# Mutating a nanobody against a Sphingomonadaceae DUF2188 protein

The target was a DUF2188 domain-containing protein from Sphingomonadaceae.

Target sequence: MDYQIIRFNNGHRRDGSETWKGHPLTAVQDHAREIIDMGLAERVEVRDESDTLVFQWPRTVKVASQSPA

Starting nanobody, numbered sequentially along the chain: EVQLVESGGGLVKPGGSLRLSCAASGFDFGSDPVAWFRQAPGKEREFVSAIISEGRILYADSVKGRFTISRDNAKNSLYLQMNSLRAEDTAVYYCAAYDFNESFSSLDAPAVWGQGTLVTVSS

Co-folded model of the target and the binder:
């Protein structure tokens, strides 16, 4: 239920993070996208309480995840 | 006519404080996201702090605990209180406003930038 949004800037360095206590993942994902749309970060990761990556944005253009190869 | 105007920059010694202001004219901030960025000579512009949707506040790690962002919608103004200033905080500071709904919407965000105010932290 608790998530972190981690911001990355300039050469893959962390540039801050925020903890989102008691929020559903969908709300956290919306805010992660907003951070990118505002130009506040080049990439964001969302991690759960176990430090497992559960979302990232922008979506890496991974042909294997969505596109027919 | 749509403008953001920053003020409050200046020369300050390390450990000092400054309060930056950003006044909007030609539009209202309202509840739209707002941000501070800075650019040091020879470097890329970097994020400092923002107020995003639902009033959530973000800080870059380099300023967290030292800088405080706030806004006063009655005065149509955004503020950055900067404490415990260091030489590395020397930069031109810009405020920025977002309008994802209307007048300024296009591809790029933020929709409006200020002209910048110089902060120099030096002995």
């Amino acid at each position: 239920m608790d998530y972190q949004i981690i911001r990355f800037n300039n050469g893959h360095r962390r540039d801050g993070s925020e903890t989102w206590k008691g929020h559903p993942l969908t709300a956290v994902q919306d805010h992660a996208r907003e951070i990118i749309d505002m130009g506040l970060a080049e990439r964001v990761e969302v991690r759960d309480e176990s430090d497992t990556l559960v979302f990232q944005w922008p979506r890496t253009v991974k042909v294997a995840s969505q596109s027919p190869a | 006519e749509v403008q953001l105007v920053e003020s409050g920059g200046g020369l300050v010694k390390p450990g000092g404080s400054l309060r930056l202001s950003c006044a909007a004219s030609g539009f209202d901030f309202g509840s739209d996201p707002v941000a501070w960025f800075r650019q040091a000579p020879g470097k890329e512009r970097e994020f400092v702090s923002a107020i995003i949707s639902e009033g959530r506040i973000l800080y870059a790690d380099s300023v967290k605990g030292r800088f405080t962002i706030s806004r006063d919608n009655a005065k149509n103004s955004l503020y950055l209180q900067m404490n415990s200033l260091r030489a590395e905080d020397t930069a031109v500071y810009y405020c920025a406003a977002y309008d994802f709904n209307e007048s300024f919407s296009s591809l790029d965000a933020p929709a409006v930038w200020g002209q910048g105010t110089l902060v120099t932290v030096s002995s």

Nothing was measured in the lab: all structures and effects on binding were computed predictions.

## 1. A50Y and Y98L

Once A50Y and Y98L were made, the predicted interaction with the target was undermined. In the starting binder, A50 in CDR2 sat against target L40, while Y98 in CDR3 lay against target M38 and hydrogen-bonded to its backbone.

The variant could not be placed reliably, so its contacts were unknown. Tyrosine may have crowded a spot that suited a methyl group, and a leucine side chain cannot supply the hydrogen bond. Either could have been responsible, and neither was kept.

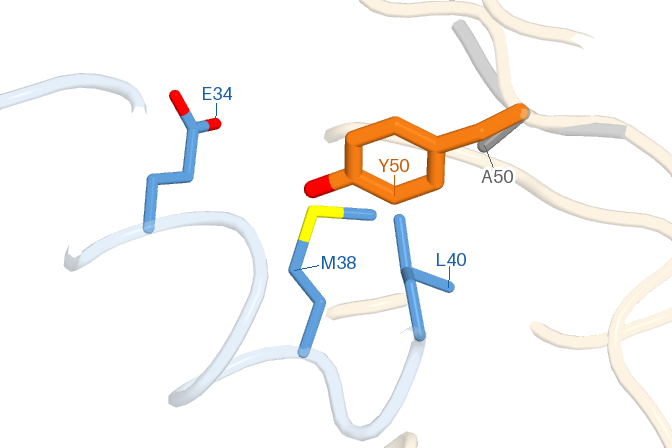
A50Y overlaid on the earlier pose near target E34, M38 and L40, with the old side chain gray, the new one orange and target residues blue. Each close-up shows one of several predicted models, with close polar atoms joined by dashes; some don't hold up in repeat predictions, and the text doesn't count them.

## 2. R56F and S106T

The binder with R56F and S106T was expected to bind less avidly than the running best, still the starting design. Binder R56 in CDR2 had rested on target W20, whereas S106 in CDR3 had no consistent partner.

No dependable pose emerged. Arginine can lay its charged group over a tryptophan ring, and phenylalanine may have been a poor substitute, though S106T could also have contributed.

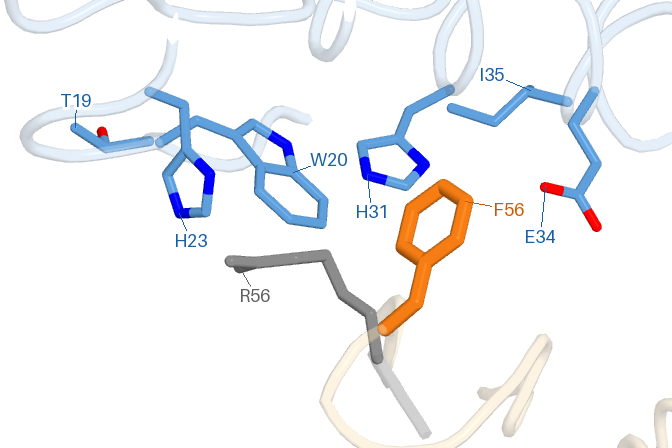
R56F among target residues including W20, H31, E34 and I35.

## 3. R56S and Y98D

Under the R56S and Y98D variant, interaction with the target was predicted to be disfavoured. Both mutations shortened binder side chains that had touched the target, R56 at W20 and Y98 at M38.

The new arrangement was uncertain. Serine probably lacked the reach to cover the tryptophan, and aspartate offered a charge where an aromatic ring had met a nonpolar methionine.

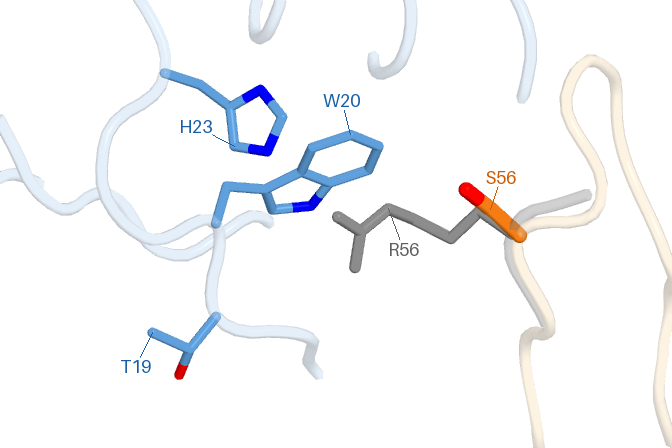
R56S superimposed on the earlier pose, beside target T19, W20 and H23.

## 4. I52S and L58E

The computed verdict on I52S with L58E was that binding worsened. In the binder's CDR2, I52 had contacted target E34 and M38, and L58 had contacted target E18 and I35.

With no trustworthy pose, I could only infer the cause. Both mutations removed hydrophobic surface facing the target's helix, and the new glutamate may also have been repelled by target E18.

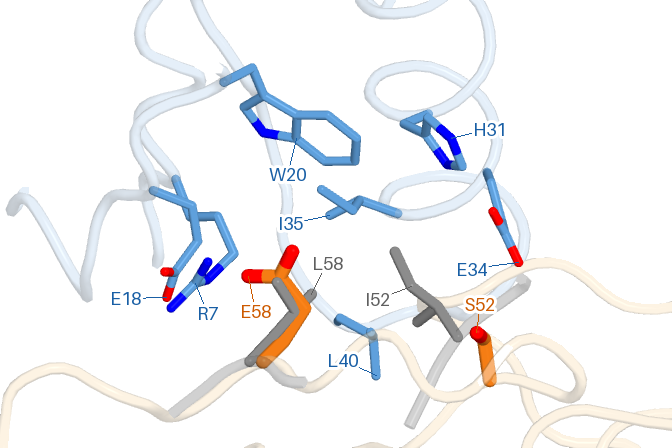
I52S and L58E on the earlier pose, with target residues including R7, E18, E34 and I35.

## 5. R56N and F100R

The prediction was that R56N and F100R would render the binder less potent at binding than the running best. Binder F100 in CDR3 had made no stable contact, so the known interaction at stake was that of R56 with target W20.

Asparagine is shorter than arginine and neutral, and may have failed to maintain it. The variant's placement was unresolved, however, and an effect of F100R on the loop remained possible.

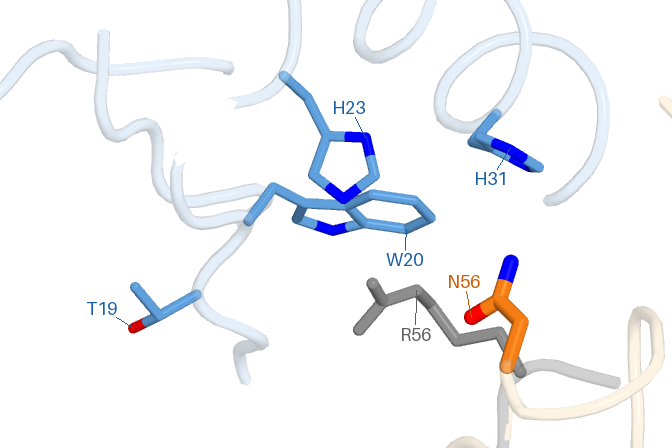
R56N mapped onto the earlier pose, near target T19, W20, H23 and H31.

## 6. I52L and A109L

With I52L and A109L in place, predicted affinity worsened. Binder I52 had leaned on target E34 and M38, while A109 in CDR3 only grazed target D37 and M38.

This variant also lacked a reliable pose. I52L changed branching while keeping size and hydrophobicity, whereas A109L added bulk right beside the target's helix. Crowding at 109 seemed plausible, but the pair did not isolate it.

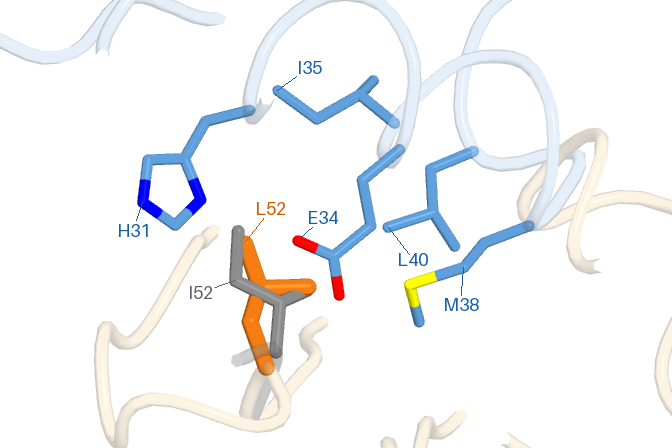
I52L laid over the earlier pose, facing target H31, E34, I35, M38 and L40.

## 7. D99F and A109L

Making D99F and A109L weakened the modelled interaction. Binder D99 in CDR3 had no lasting contact with the target, and A109 had lain at the edge of target D37 and M38.

The new contacts could not be established. A second loss involving leucine at 109 fitted the idea of limited room there, although replacing an aspartate with a large aromatic could have disturbed CDR3 independently.

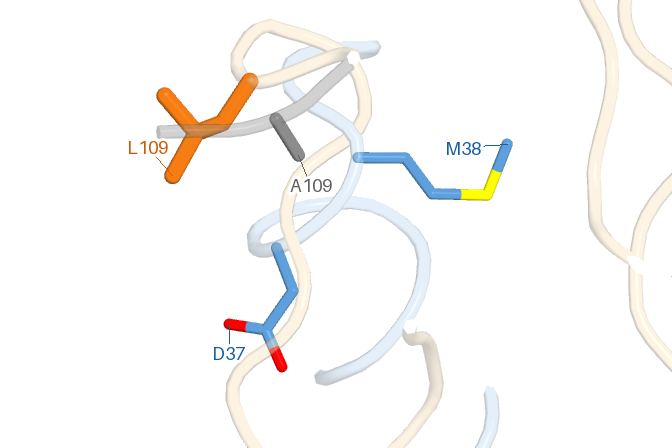
A109L placed on the earlier pose, next to target D37 and M38.

## 8. I57R and L58K

The binder carrying I57R and L58K was predicted to bind less avidly than the running best. Its I57 had only brushed target E18, while L58 had nestled against target E18 and I35.

Positive charges near a glutamate might look attractive, but no convincing pose supported a salt bridge. Variants with either charge at binder position 58 had now lost ground, suggesting that leucine's nonpolar contact was useful, though each carried a second mutation.

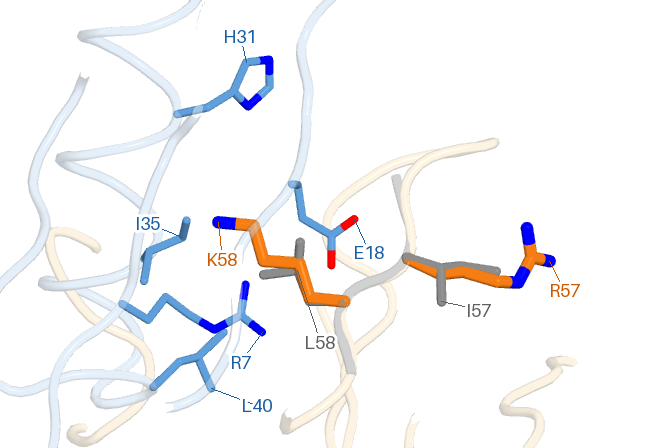
L58K and I57R overlaid on the earlier pose, with target R7, E18, H31, I35 and L40.

## 9. A35H and R56I

With A35H and R56I, the computed interaction was disfavoured. Binder A35 in CDR1 had been just within reach of target L40, and binder R56 had covered target W20.

Where this variant sat was unclear. Histidine may have needed more room than alanine left, while isoleucine offered hydrophobicity without arginine's length or charge.

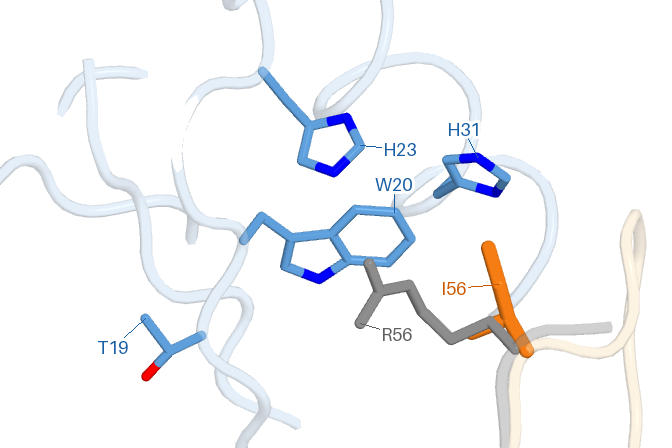
R56I on the earlier pose, alongside target T19, W20, H23 and H31.

## 10. S53V and F100L

For S53V with F100L, the verdict was poorer predicted binding. Binder S53 in CDR2 had hydrogen-bonded to target E34 through both backbone and side chain, while F100 had no regular partner.

Valine lacks serine's hydroxyl, and its branching could have altered the loop. Without a credible pose, I could not separate those effects from that of F100L.

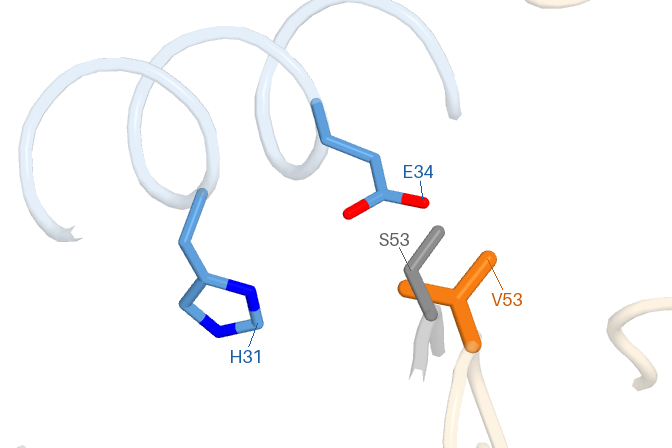
S53V beside target H31 and E34.

## 11. R56F and P110A

R56F and P110A were expected to leave the binder less potent at binding than the running best, which remained the starting design. Binder R56 had met target W20, and P110 in CDR3 had lightly touched target M38.

The pose was again uncertain, and removing proline may have loosened CDR3. Still, every variant replacing R56 had fared worse, whatever the accompanying mutation, which suggested a preference for arginine there.

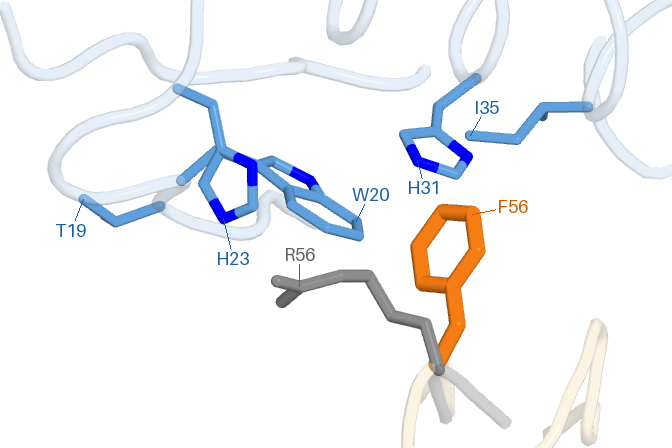
R56F with target T19, W20, H23, H31 and I35.

## 12. D108R and A109G

With D108R and A109G in place, predicted affinity improved greatly. Binder D108 had made no steady contact, but R108 lay against target D37 and formed a salt bridge with it. Where A109 had merely skimmed target D37 and M38, G109 made a backbone-to-backbone hydrogen bond with D37.

The charge reversal plausibly suited this acidic spot on the helix, and glycine's small size and flexibility may have let the main chain approach. Neither mutation was tested alone. Both were carried forward in the new running best.

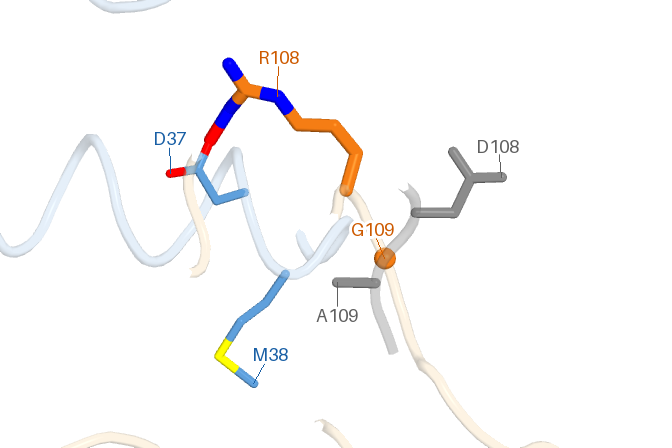
A109G and D108R next to target D37 and M38.

## 13. I52F and L107G

Once I52F and L107G were added, the predicted interaction was severely undermined. Binder F52 kept isoleucine's contacts with target E34 and M38 and also reached H31, I35 and L40. In CDR3, L107G removed a marginal contact with target D37.

Elsewhere, binder S53 lost its hydrogen bonds to target E34, and binder D61 lost its backbone hydrogen bond to target D15. Binder L58 gained contact with target R7, but binder E54 came close to the like-charged target E34. The larger ring may have shifted CDR2, touching more of the target while fitting it less well. Neither mutation was kept.

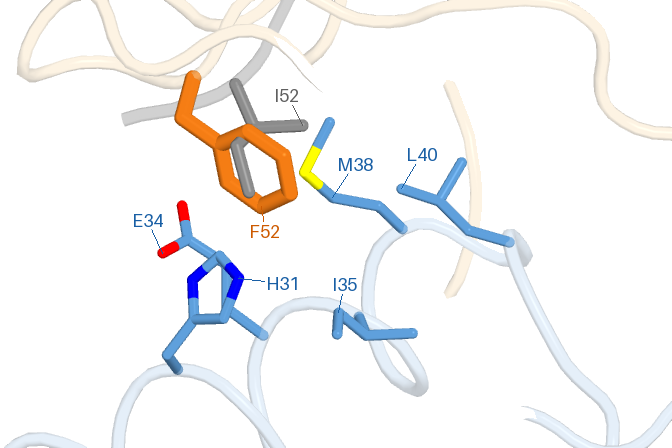
I52F against target H31, E34, I35, M38 and L40.

## 14. I52F and G109Y

The binder with I52F and G109Y was expected to bind far less avidly than the running best. Its I52 had sat against target E34 and M38, and G109 had bonded to the backbone of target D37.

No reliable placement was found. Both mutations put aromatic rings against the target's helix, and either could have prevented a close approach.

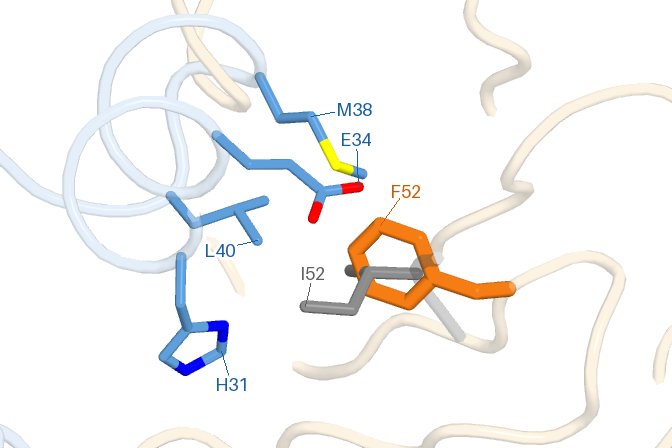
I52F superimposed on the earlier pose, near target H31, E34, M38 and L40.

## 15. I57T and G109Y

Under the I57T and G109Y variant, the modelled interaction was strongly disfavoured. Binder I57 had no persistent contact in the running best, whereas G109 supplied the main-chain hydrogen bond to target D37.

The variant's own contacts were undetermined. Tyrosine at 109 was the likelier culprit, since every variant with a bulky residue there had lost ground, but an effect of I57T was not excluded.

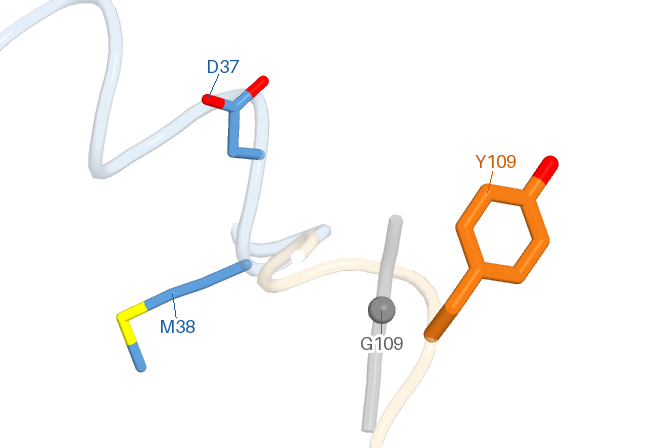
G109Y mapped onto the earlier pose, beside target D37 and M38.

## 16. I52L and R108K

The verdict on I52L with R108K was that predicted binding held about steady. Binder L52 touched target E34 and M38 just as isoleucine had. K108 barely reached target D37, losing arginine's packing and salt bridge.

Unless the mutations offset each other, leucine was acceptable at 52 and that salt bridge was dispensable. This also pointed toward A109L as the problem in variant 6. The running best stayed unchanged.

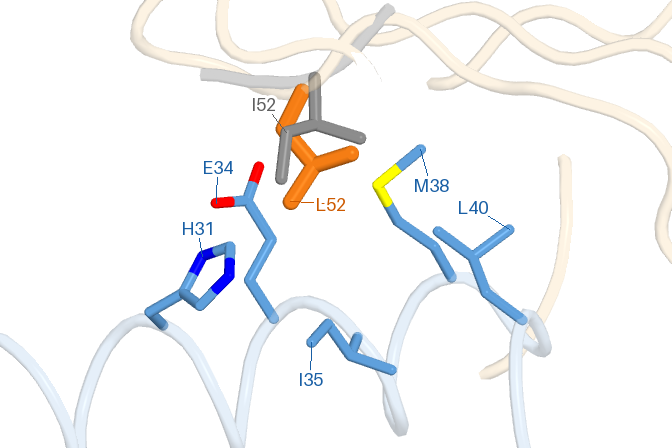
I52L among target H31, E34, I35, M38 and L40.

## 17. G55D and L107G

G55D and L107G were predicted to render the binder more potent at binding than the running best. Position 55 in CDR2 had no stable target contact before or after, and G107 gave up leucine's glancing contact with target D37, so direct contacts did not explain the gain.

Elsewhere, binder I52 gained contact with target L40, and binder R56 formed a salt bridge with target E18 and a hydrogen bond to the backbone of target H31. Binder S53 lost its hydrogen bonds to target E34. The loops may have settled differently, and both mutations were kept.

Variant 13 had shared both L107G and the loss of the S53 bonds, which made I52F the more probable cause of that decline.

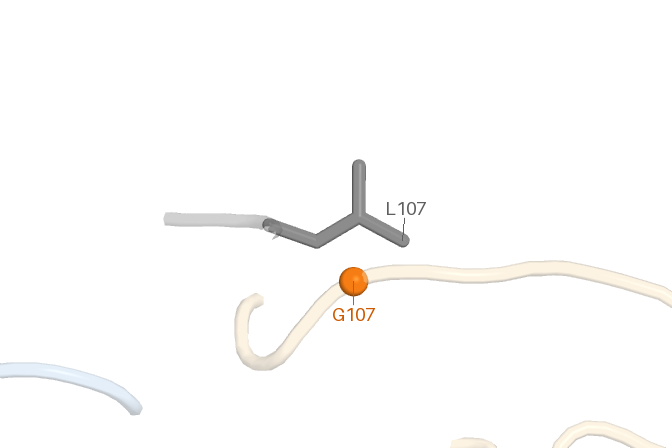
L107G, with no target residue near enough to be drawn.

## The final design and what the predictions favoured

Variant 17 was the overall best, carrying G55D, L107G, D108R and A109G. Its predicted binding was far better than the starting design's, and its interface was modelled with moderate confidence.

Final sequence: EVQLVESGGGLVKPGGSLRLSCAASGFDFGSDPVAWFRQAPGKEREFVSAIISEDRILYADSVKGRFTISRDNAKNSLYLQMNSLRAEDTAVYYCAAYDFNESFSSGRGPAVWGQGTLVTVSS

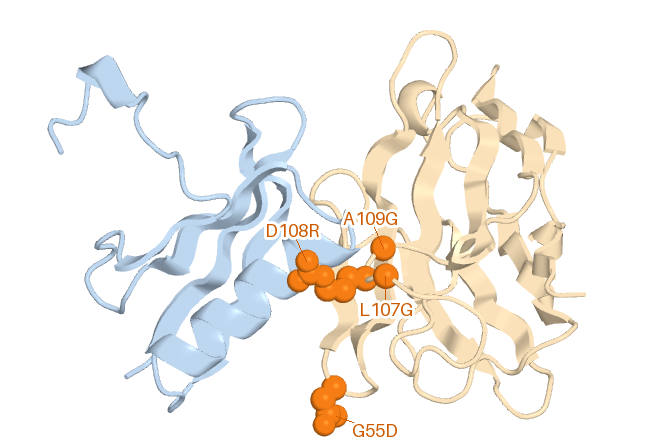
The final complex, with the target pale blue, the binder pale orange and side chains that differ from the start as orange spheres.

The predictions favoured nonpolar cover for target M38 and L40. Binder P33, I52, Y98 and F100 surrounded M38, with Y98 also bonding to its backbone, while binder F47, A50 and I52 met L40 and binder F37 touched target G39. Along the target's strands, binder L58 contacted R7 and E18, and binder Y59 and D61 hydrogen-bonded to target R7, D15 and G16.

Because mutations came in pairs, individual preferences remained inferences. The predictions favoured medium aliphatic side chains at binder positions 52 and 58, and arginine at 56, which finally lay against target W20 and H31 and formed salt bridges with E18 and E34. Near target D37, they favoured glycine at 109 with arginine or lysine at 108, although the final R108 made contact without a salt bridge.

The changes to avoid, on these predictions, were bulk at binder position 109, an aromatic ring at 52, charge at 58, and replacement of R56 or Y98.